Side-chain swaps in an antibody Fv modeled against a HicB-like antitoxin

The site on this target, a HicB-like antitoxin domain-containing protein, poses a mixed chemical problem. Arginines and glutamates lie close together, beside nonpolar side chains and exposed backbone, so a binder must accommodate both signs of charge while fitting across strands, loops and helix. Every structure here is modeled, and every effect on binding is a prediction rather than a measurement.

Target sequence: MAKYTIILEPNDPQEGYTIRVPALPGCVTYGRTKKEALARAKEAIEGFIEGLEKAGEPVPEEITPVEMDTVTV

Starting Fv: VH: EVQLLESGGGLVQPGGSLRLSCAASGFTSSPSLLTWVRQAPGKGLEWVSSIDTLDDTPYYADSVKGRFTISRDNSKNTLYLQMNSLRAEDTAVYYCAKGNAGGFFFGGFGLWGRGTLVTVSS VL: DIQMTQSPSSLSASVGDRVTITCRASQSIYGALNWYQQKPGKAPKLLIYAAKRLQSGVPSRFSGSGSGTDFTLTISSLQPEDFATYYCQQYDTVLLTFGQGTKLEIK

The predicted pose of the binder on its target:
Amino acid sequence: MAKYTIILEPNDPQEGYTIRVPALPGCVTYGRTKKEALARAKEAIEGFIEGLEKAGEPVPEEITPVEMDTVTV
Amino acid sequence: EVQLLESGGGLVQPGGSLRLSCAASGFTSSPSLLTWVRQAPGKGLEWVSSIDTLDDTPYYADSVKGRFTISRDNSKNTLYLQMNSLRAEDTAVYYCAKGNAGGFFFGGFGLWGRGTLVTVSS
Amino acid sequence: DIQMTQSPSSLSASVGDRVTITCRASQSIYGALNWYQQKPGKAPKLLIYAAKRLQSGVPSRFSGSGSGTDFTLTISSLQPEDFATYYCQQYDTVLLTFGQGTKLEIK
Repeated sequence: MAKYTIILEPNDPQEGYTIRVPALPGCVTYGRTKKEALARAKEAIEGFIEGLEKAGEPVPEEITPVEMDTVTV
Repeated sequence: EVQLLESGGGLVQPGGSLRLSCAASGFTSSPSLLTWVRQAPGKGLEWVSSIDTLDDTPYYADSVKGRFTISRDNSKNTLYLQMNSLRAEDTAVYYCAKGNAGGFFFGGFGLWGRGTLVTVSS
Repeated sequence: DIQMTQSPSSLSASVGDRVTITCRASQSIYGALNWYQQKPGKAPKLLIYAAKRLQSGVPSRFSGSGSGTDFTLTISSLQPEDFATYYCQQYDTVLLTFGQGTKLEIK
């Protein structure tokens, strides 16, 4: 099965986390905890992909690995 | 087919309270983001509040936080907005709206009610 | 809050014209953008979600494009029923925001 990188961002000033999927722009979900957020991300990605398939659109894949880094300013 | 119908609007004095209701006809079994959006006369759309139907987590715009409370009664398929400490700037048509089904990715409000008018005036 | 700025505020066009409306976010919203159409006295109608995905039942003359901060709604051949106000709306955060609207008048 395909893998998709997700980004978890703490909500502010609300509680919980927002999840984005870089390879699927517009695929967004939320979770109160990290564990819940991961479970919701799987369901959100599956629903997003199903919508693309029903519309006859290609399903994006993560071709280039996503990298995380920091820069001191 | 699911339809949304708002009620509870009316004329109220500043500092007063109203409770809006949004009745959903039809069955909804998927997690969704139920939402209130308002529109002042001649103005644009403004998001007011949303509630996550999976865990009932509420979210509020800064302009209404502390004064408005969103809630729902799942047994009656009804969304509520309790509005306290009303101000003139709260005058608007209030719409309820429902996000698309199919997992909890938020892909727009596909279902809207007809709106209910709230007028806050002396 | 993420501010959404639409351009132009209003425009007039003739039937058959190609019309472009833009929306700019104050920070990246990636692809988390919706477009709505609202006719006077009516509730908004969803046209486009996820920046470029056409809602079921919406005519194919409507299309969306863009990512990051700059987004565009295009009507490829304007029809008389397209007279309306158009709104963009971001959902990249739980604190949702709309653009101020673009009023489209048909000559």

Numbering is sequential along each chain. Binder residues are labeled heavy or light, and all others belong to the target. Initially, heavy D52 and heavy D55 form salt bridges with R40, light D92 pairs with R20, and light Y91 rests against G26 and V28. This design is the first running best, and swaps carry forward only when they improve on the running best.

The first mutant, light T93->S in CDR-L3, gives essentially no change in predicted affinity. Threonine only grazes target Y30, whereas serine makes a backbone hydrogen bond to it, apparently to little benefit.

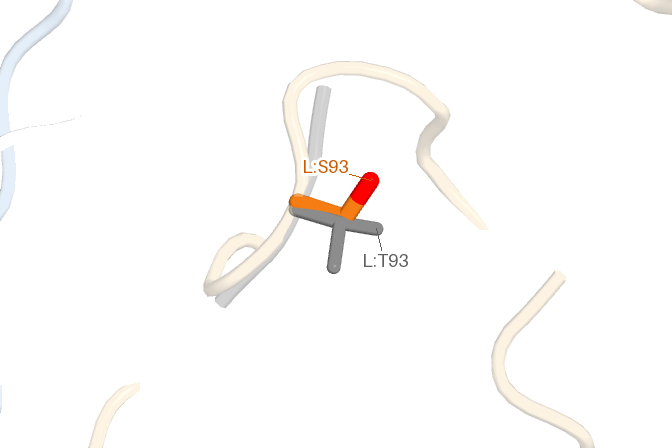
Light T93->S, with the old side chain gray and the new one orange; target residues, blue in close-ups, are too distant to be drawn here. Only one of the repeated predictions is pictured each time, with dashes for its possible hydrogen bonds; the description keeps to bonds found in a majority of the models.

Relative to the running best, light Y30->T, light G31->I and light T93->L together make the predicted interaction far weaker. Originally, light Y30 lies against R20, light G31 skims P25 and G26, and light T93 brushes target Y30. The mutant cannot be placed reliably. Isoleucine may crowd the target loop, but its effect is not isolated.

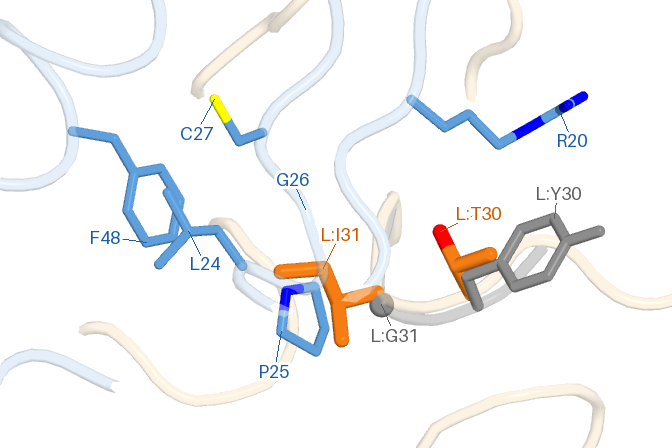
Light G31->I and light Y30->T, laid onto the earlier pose, with target R20, P25, G26 and F48.

Light G31->T alone, in CDR-L1, is predicted to destabilize binding. Threonine adds a hydrogen bond to the G26 backbone, so the contacts do not explain the loss. Glycine's small size or backbone freedom may matter more, which would also fit the isoleucine mutant.

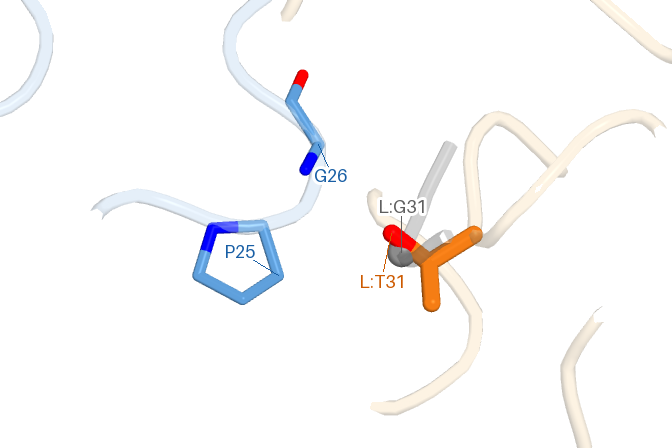
Light G31->T beside target P25 and G26.

For heavy D52->T with light D92->V, the predicted outcome is a loss of affinity. Their salt bridges to R40 and R20 give way to marginal contacts, and light Y91 loses its backbone hydrogen bond to target Y30. Heavy Y59 gains packing against target Y30 and light Y30 a hydrogen bond to R20, apparently without compensating.

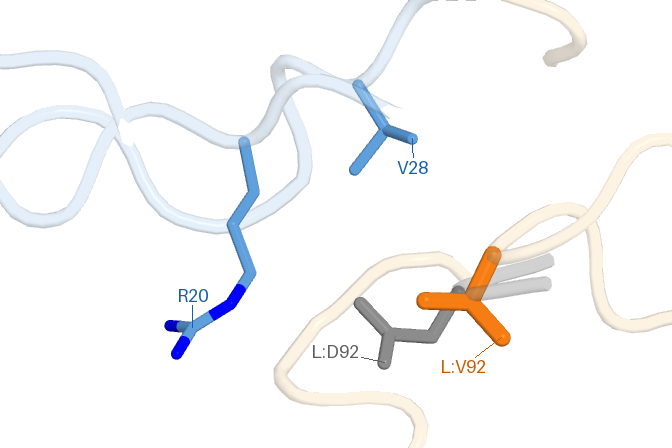
Light D92->V with target R20 and V28.

Compared with the running best, heavy D52->E in CDR-H2 weakens the modeled interaction. Aspartate pairs with R40 on the helix, while the glutamate mutant has no dependable binding geometry. Because charge is conserved, side-chain length probably matters.

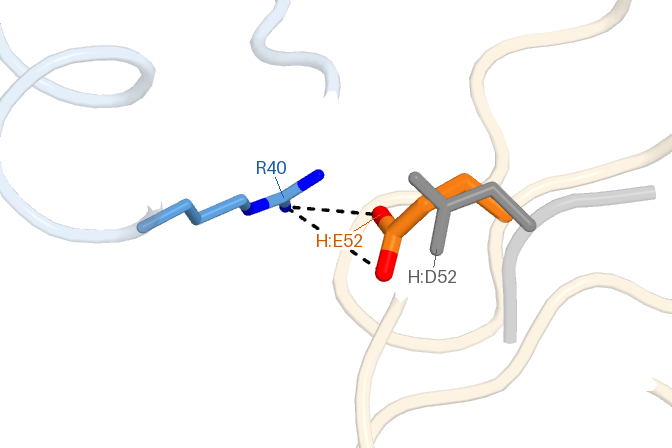
Heavy D52->E with target R40.

The CDR-H3 combination of heavy G103->Q, heavy F105->L and heavy F106->I is computed to be destabilizing for binding. Glutamine and leucine remain as peripheral as the residues they replace, and isoleucine gains packing against target Y30. These contacts leave the loss unexplained.

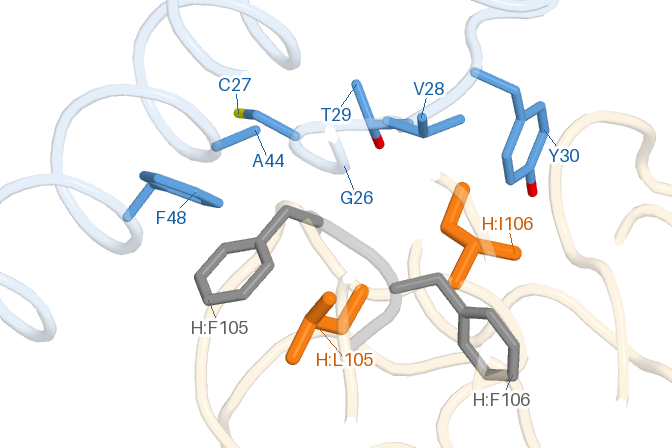
Heavy F105->L and heavy F106->I near target G26, V28, T29 and Y30.

Light Y91->F with light D92->W brings a predicted loss of affinity. Phenylalanine keeps contact with V28 but lacks tyrosine's hydrogen bonds to target G26 and Y30. Tryptophan gives up the salt bridge, spreads over E9, T18, R20 and V28, and makes a backbone hydrogen bond to T18. The binder also shifts, and either the missing hydroxyl or the larger ring could be responsible.

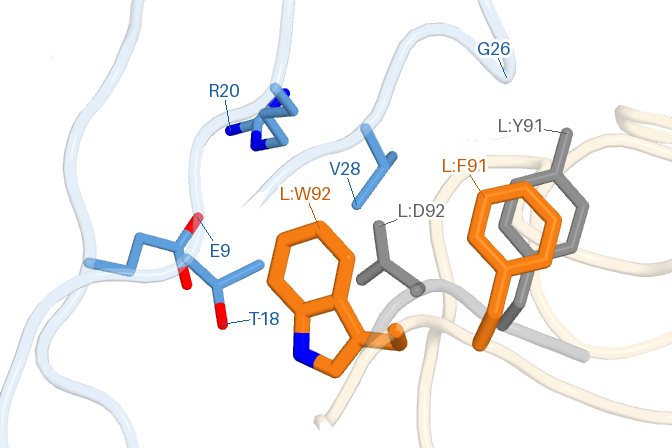
Light D92->W and light Y91->F with target E9, T18, R20, G26 and V28.

Against the running best, light Y30->H leaves the predicted interaction about as strong. Both rings lie against R20, suggesting that either flat side chain can serve. Tyrosine stays.

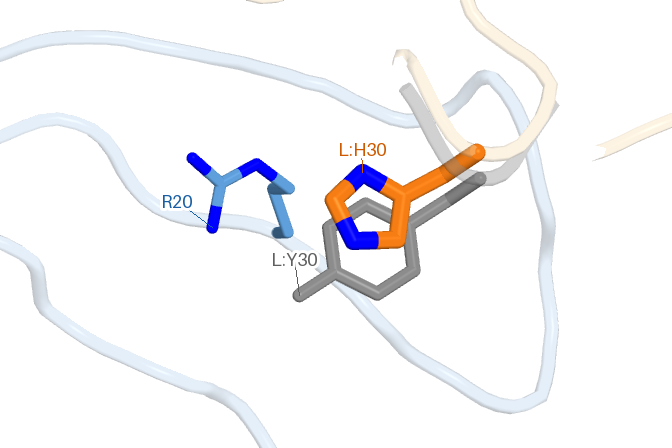
Light Y30->H beside target R20.

Light A50->L, in CDR-L2, is predicted to destabilize binding severely. Alanine sits just within reach of P25, G26 and F48, and with leucine the complex cannot be modeled with confidence. There may be too little room for a branched side chain.

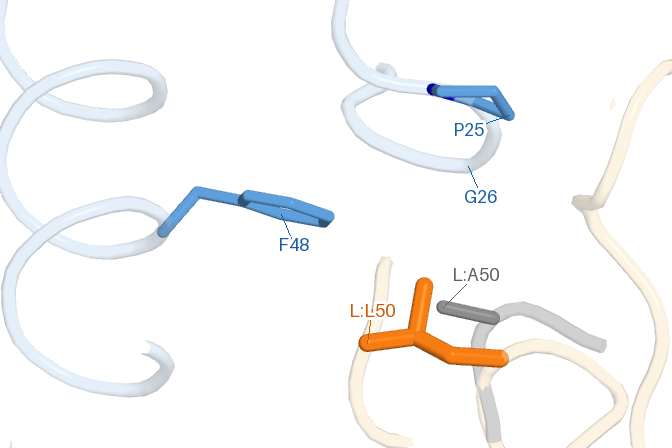
Light A50->L with target P25, G26 and F48.

For light D92->Y, the predicted outcome is a gain of affinity. Tyrosine trades the R20 salt bridge for packing against T18 and R20, a hydrogen bond to E9 and a backbone hydrogen bond to T18. A ring with a polar tip seems to suit these strands better than a lone charge. Elsewhere, heavy T57 settles against R32, and the light Y30 backbone bonds to that of G26. This mutant becomes the running best.

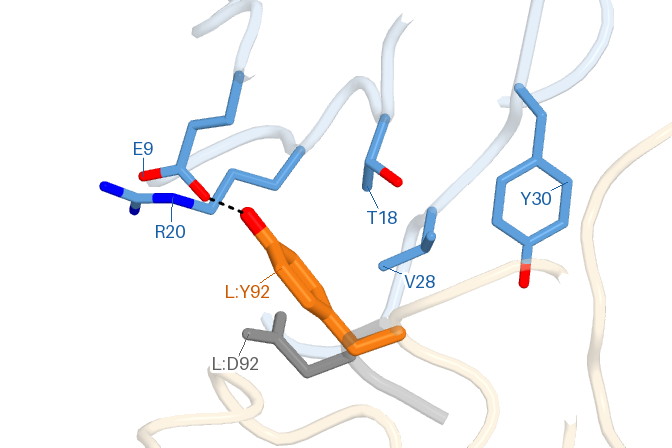
Light D92->Y with target E9, T18, R20, V28 and Y30.

Relative to this new running best, light A50->F makes the predicted interaction weaker. Alanine now nestles against G26 and F48; phenylalanine reaches the same partners, while heavy T57 loses its packing against R32. Together with the leucine result, this suggests a preference for a small residue.

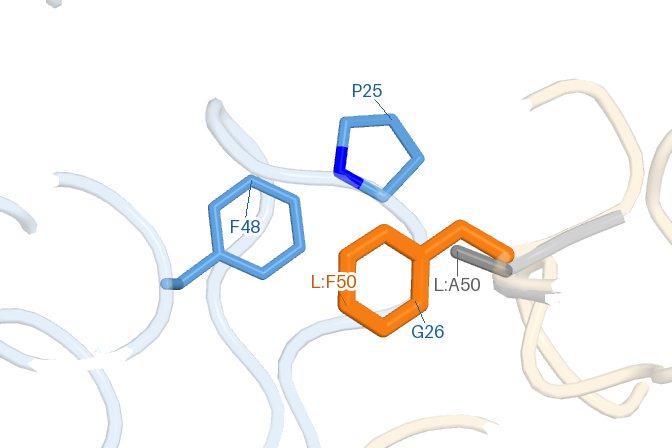
Light A50->F with target P25, G26 and F48.

Heavy G102->S with light Y92->F is modeled as destabilizing for binding. Serine loses glycine's faint contact with G47, and the packing of heavy T57 against R32 lapses. Phenylalanine still covers T18 and R20 but cannot hydrogen-bond to E9. The hydroxyl may therefore contribute, although the serine could also account for the loss.

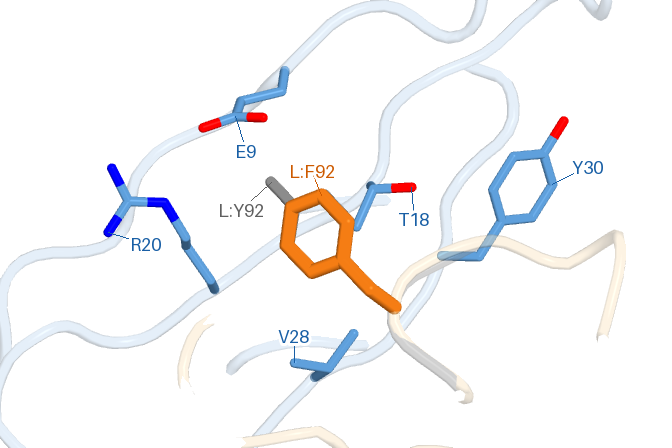
Light Y92->F with target E9, T18, R20, V28 and Y30.

Light Y91->T gives a predicted loss of affinity. Threonine scarcely reaches V28 and drops the hydrogen bonds to target G26 and Y30, although light R53 regains one to the G51 backbone. Tyrosine's length probably lets it cover V28 while reaching the G26 backbone.

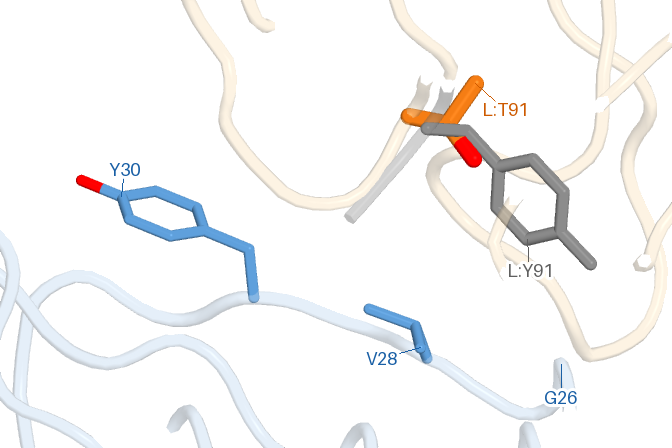
Light Y91->T with target G26, V28 and Y30.

Compared with the running best, heavy P58->T, heavy F105->M and light Y92->D make the modeled interaction far weaker. Threonine comes just within range of Q14, methionine gains packing against T29, and heavy F104 meets A44. Aspartate restores the R20 salt bridge but forfeits the bonds to E9 and T18, and the accompanying gains at heavy T57 and light Y30 vanish. Undoing the earlier improvement likely explains part of the drop.

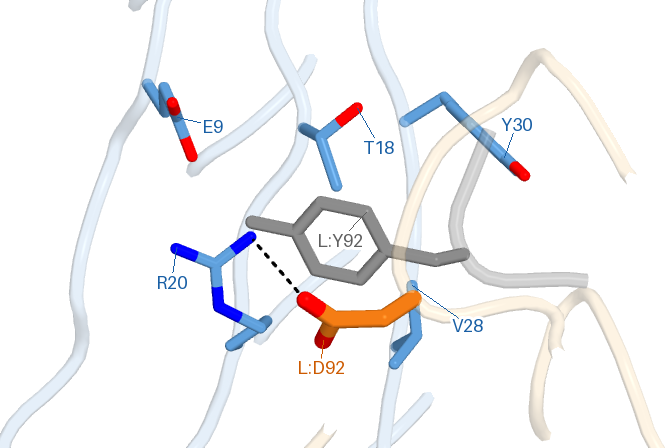
Light Y92->D with target E9, T18, R20, V28 and Y30.

Heavy F104->S, in CDR-H3, is predicted to be roughly neutral for binding. Serine keeps the contact with R40 and adds hydrogen bonds to E43 and, through backbone, T29, while heavy T57 loses its packing against R32. The new bonds may merely offset what is lost, and phenylalanine stays.

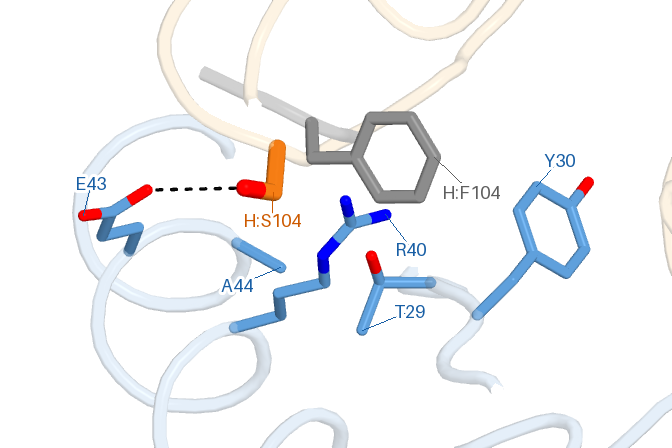
Heavy F104->S with target T29, Y30, R40, E43 and A44.

For heavy T57->Y with light T93->Q, the predicted outcome is a gain of affinity. Tyrosine, in CDR-H2, lies against R32 as threonine did, perhaps offering the arginine a broader face. Glutamine exchanges a backbone hydrogen bond to target Y30, present in the running best, for glancing contacts with target N11, D12, T18 and Y30. Light R53 also bonds to the G51 backbone, and light Y92 closes against E9. Neither swap can be credited alone, and both carry forward.

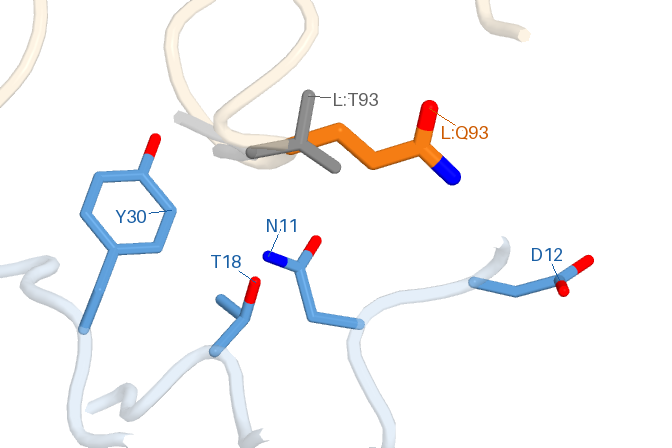
Light T93->Q with target N11, D12, T18 and Y30.

Relative to that running best, heavy L54->W, heavy F106->E and light V94->P make the predicted interaction stronger. Tryptophan keeps leucine's contact with R40, extends over A39 and hydrogen-bonds to E36. Glutamate lies against target Y30, whereas phenylalanine only skimmed V28 and T29. Proline retains valine's contact with target Y30 and may stiffen CDR-L3. R32 gains a salt bridge from heavy D52 and a hydrogen bond from heavy Y59. All three swaps are kept, with their separate contributions unresolved.

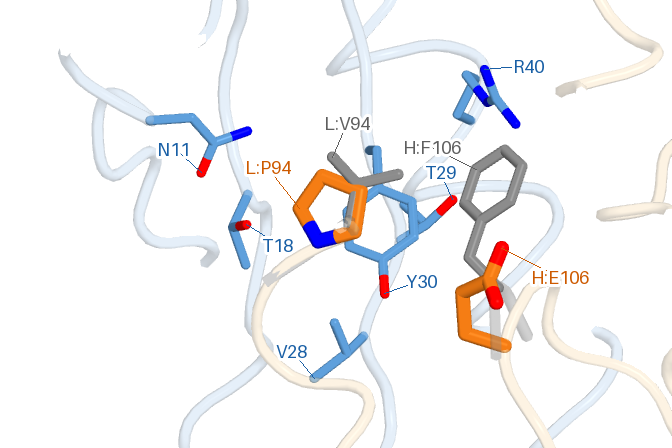
Heavy F106->E and light V94->P with target N11, T18, V28, T29, Y30 and R40.

This last mutant is the best overall, with a confidently modeled interface and far better predicted binding than the start. It carries heavy L54->W, T57->Y and F106->E, and light D92->Y, T93->Q and V94->P.

Final Fv: VH: EVQLLESGGGLVQPGGSLRLSCAASGFTSSPSLLTWVRQAPGKGLEWVSSIDTWDDYPYYADSVKGRFTISRDNSKNTLYLQMNSLRAEDTAVYYCAKGNAGGFFEGGFGLWGRGTLVTVSS VL: DIQMTQSPSSLSASVGDRVTITCRASQSIYGALNWYQQKPGKAPKLLIYAAKRLQSGVPSRFSGSGSGTDFTLTISSLQPEDFATYYCQQYYQPLLTFGQGTKLEIK

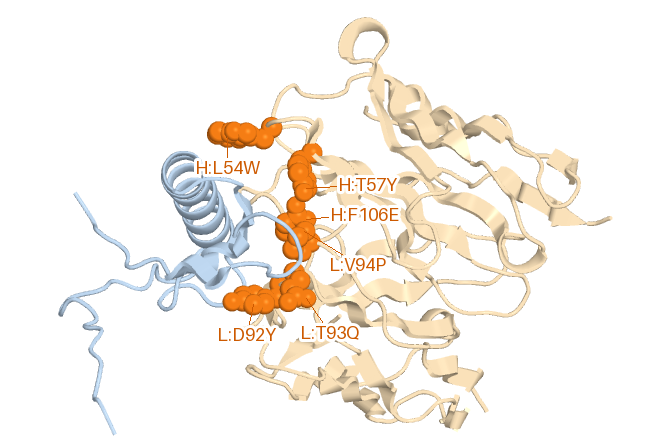
The final complex, with the target pale blue, the binder pale orange and side chains that differ from the start as orange spheres.

Against this target, the predictions favor aromatic side chains that both pack and hydrogen-bond. Light Y92 across E9, T18 and R20, and light Y91 over G26 and V28, have the clearest support, each from a single swap. Near P25 and G26, the small light G31 and light A50 are preferred. Light position 30 accepts tyrosine or histidine against R20, and light R53, never varied, engages F48, G51, L52 and E57.

On the heavy chain, the predictions favor the short acid heavy D52 pairing with R32 and R40. Heavy W54 on the helix, heavy Y57 against R32, and heavy E106 and light P94 around target Y30 are supported only in combination, as is light Q93. The changes to avoid are adding bulk at light 31 or 50, shortening light 91, returning light 92 to aspartate and lengthening the acid at heavy 52.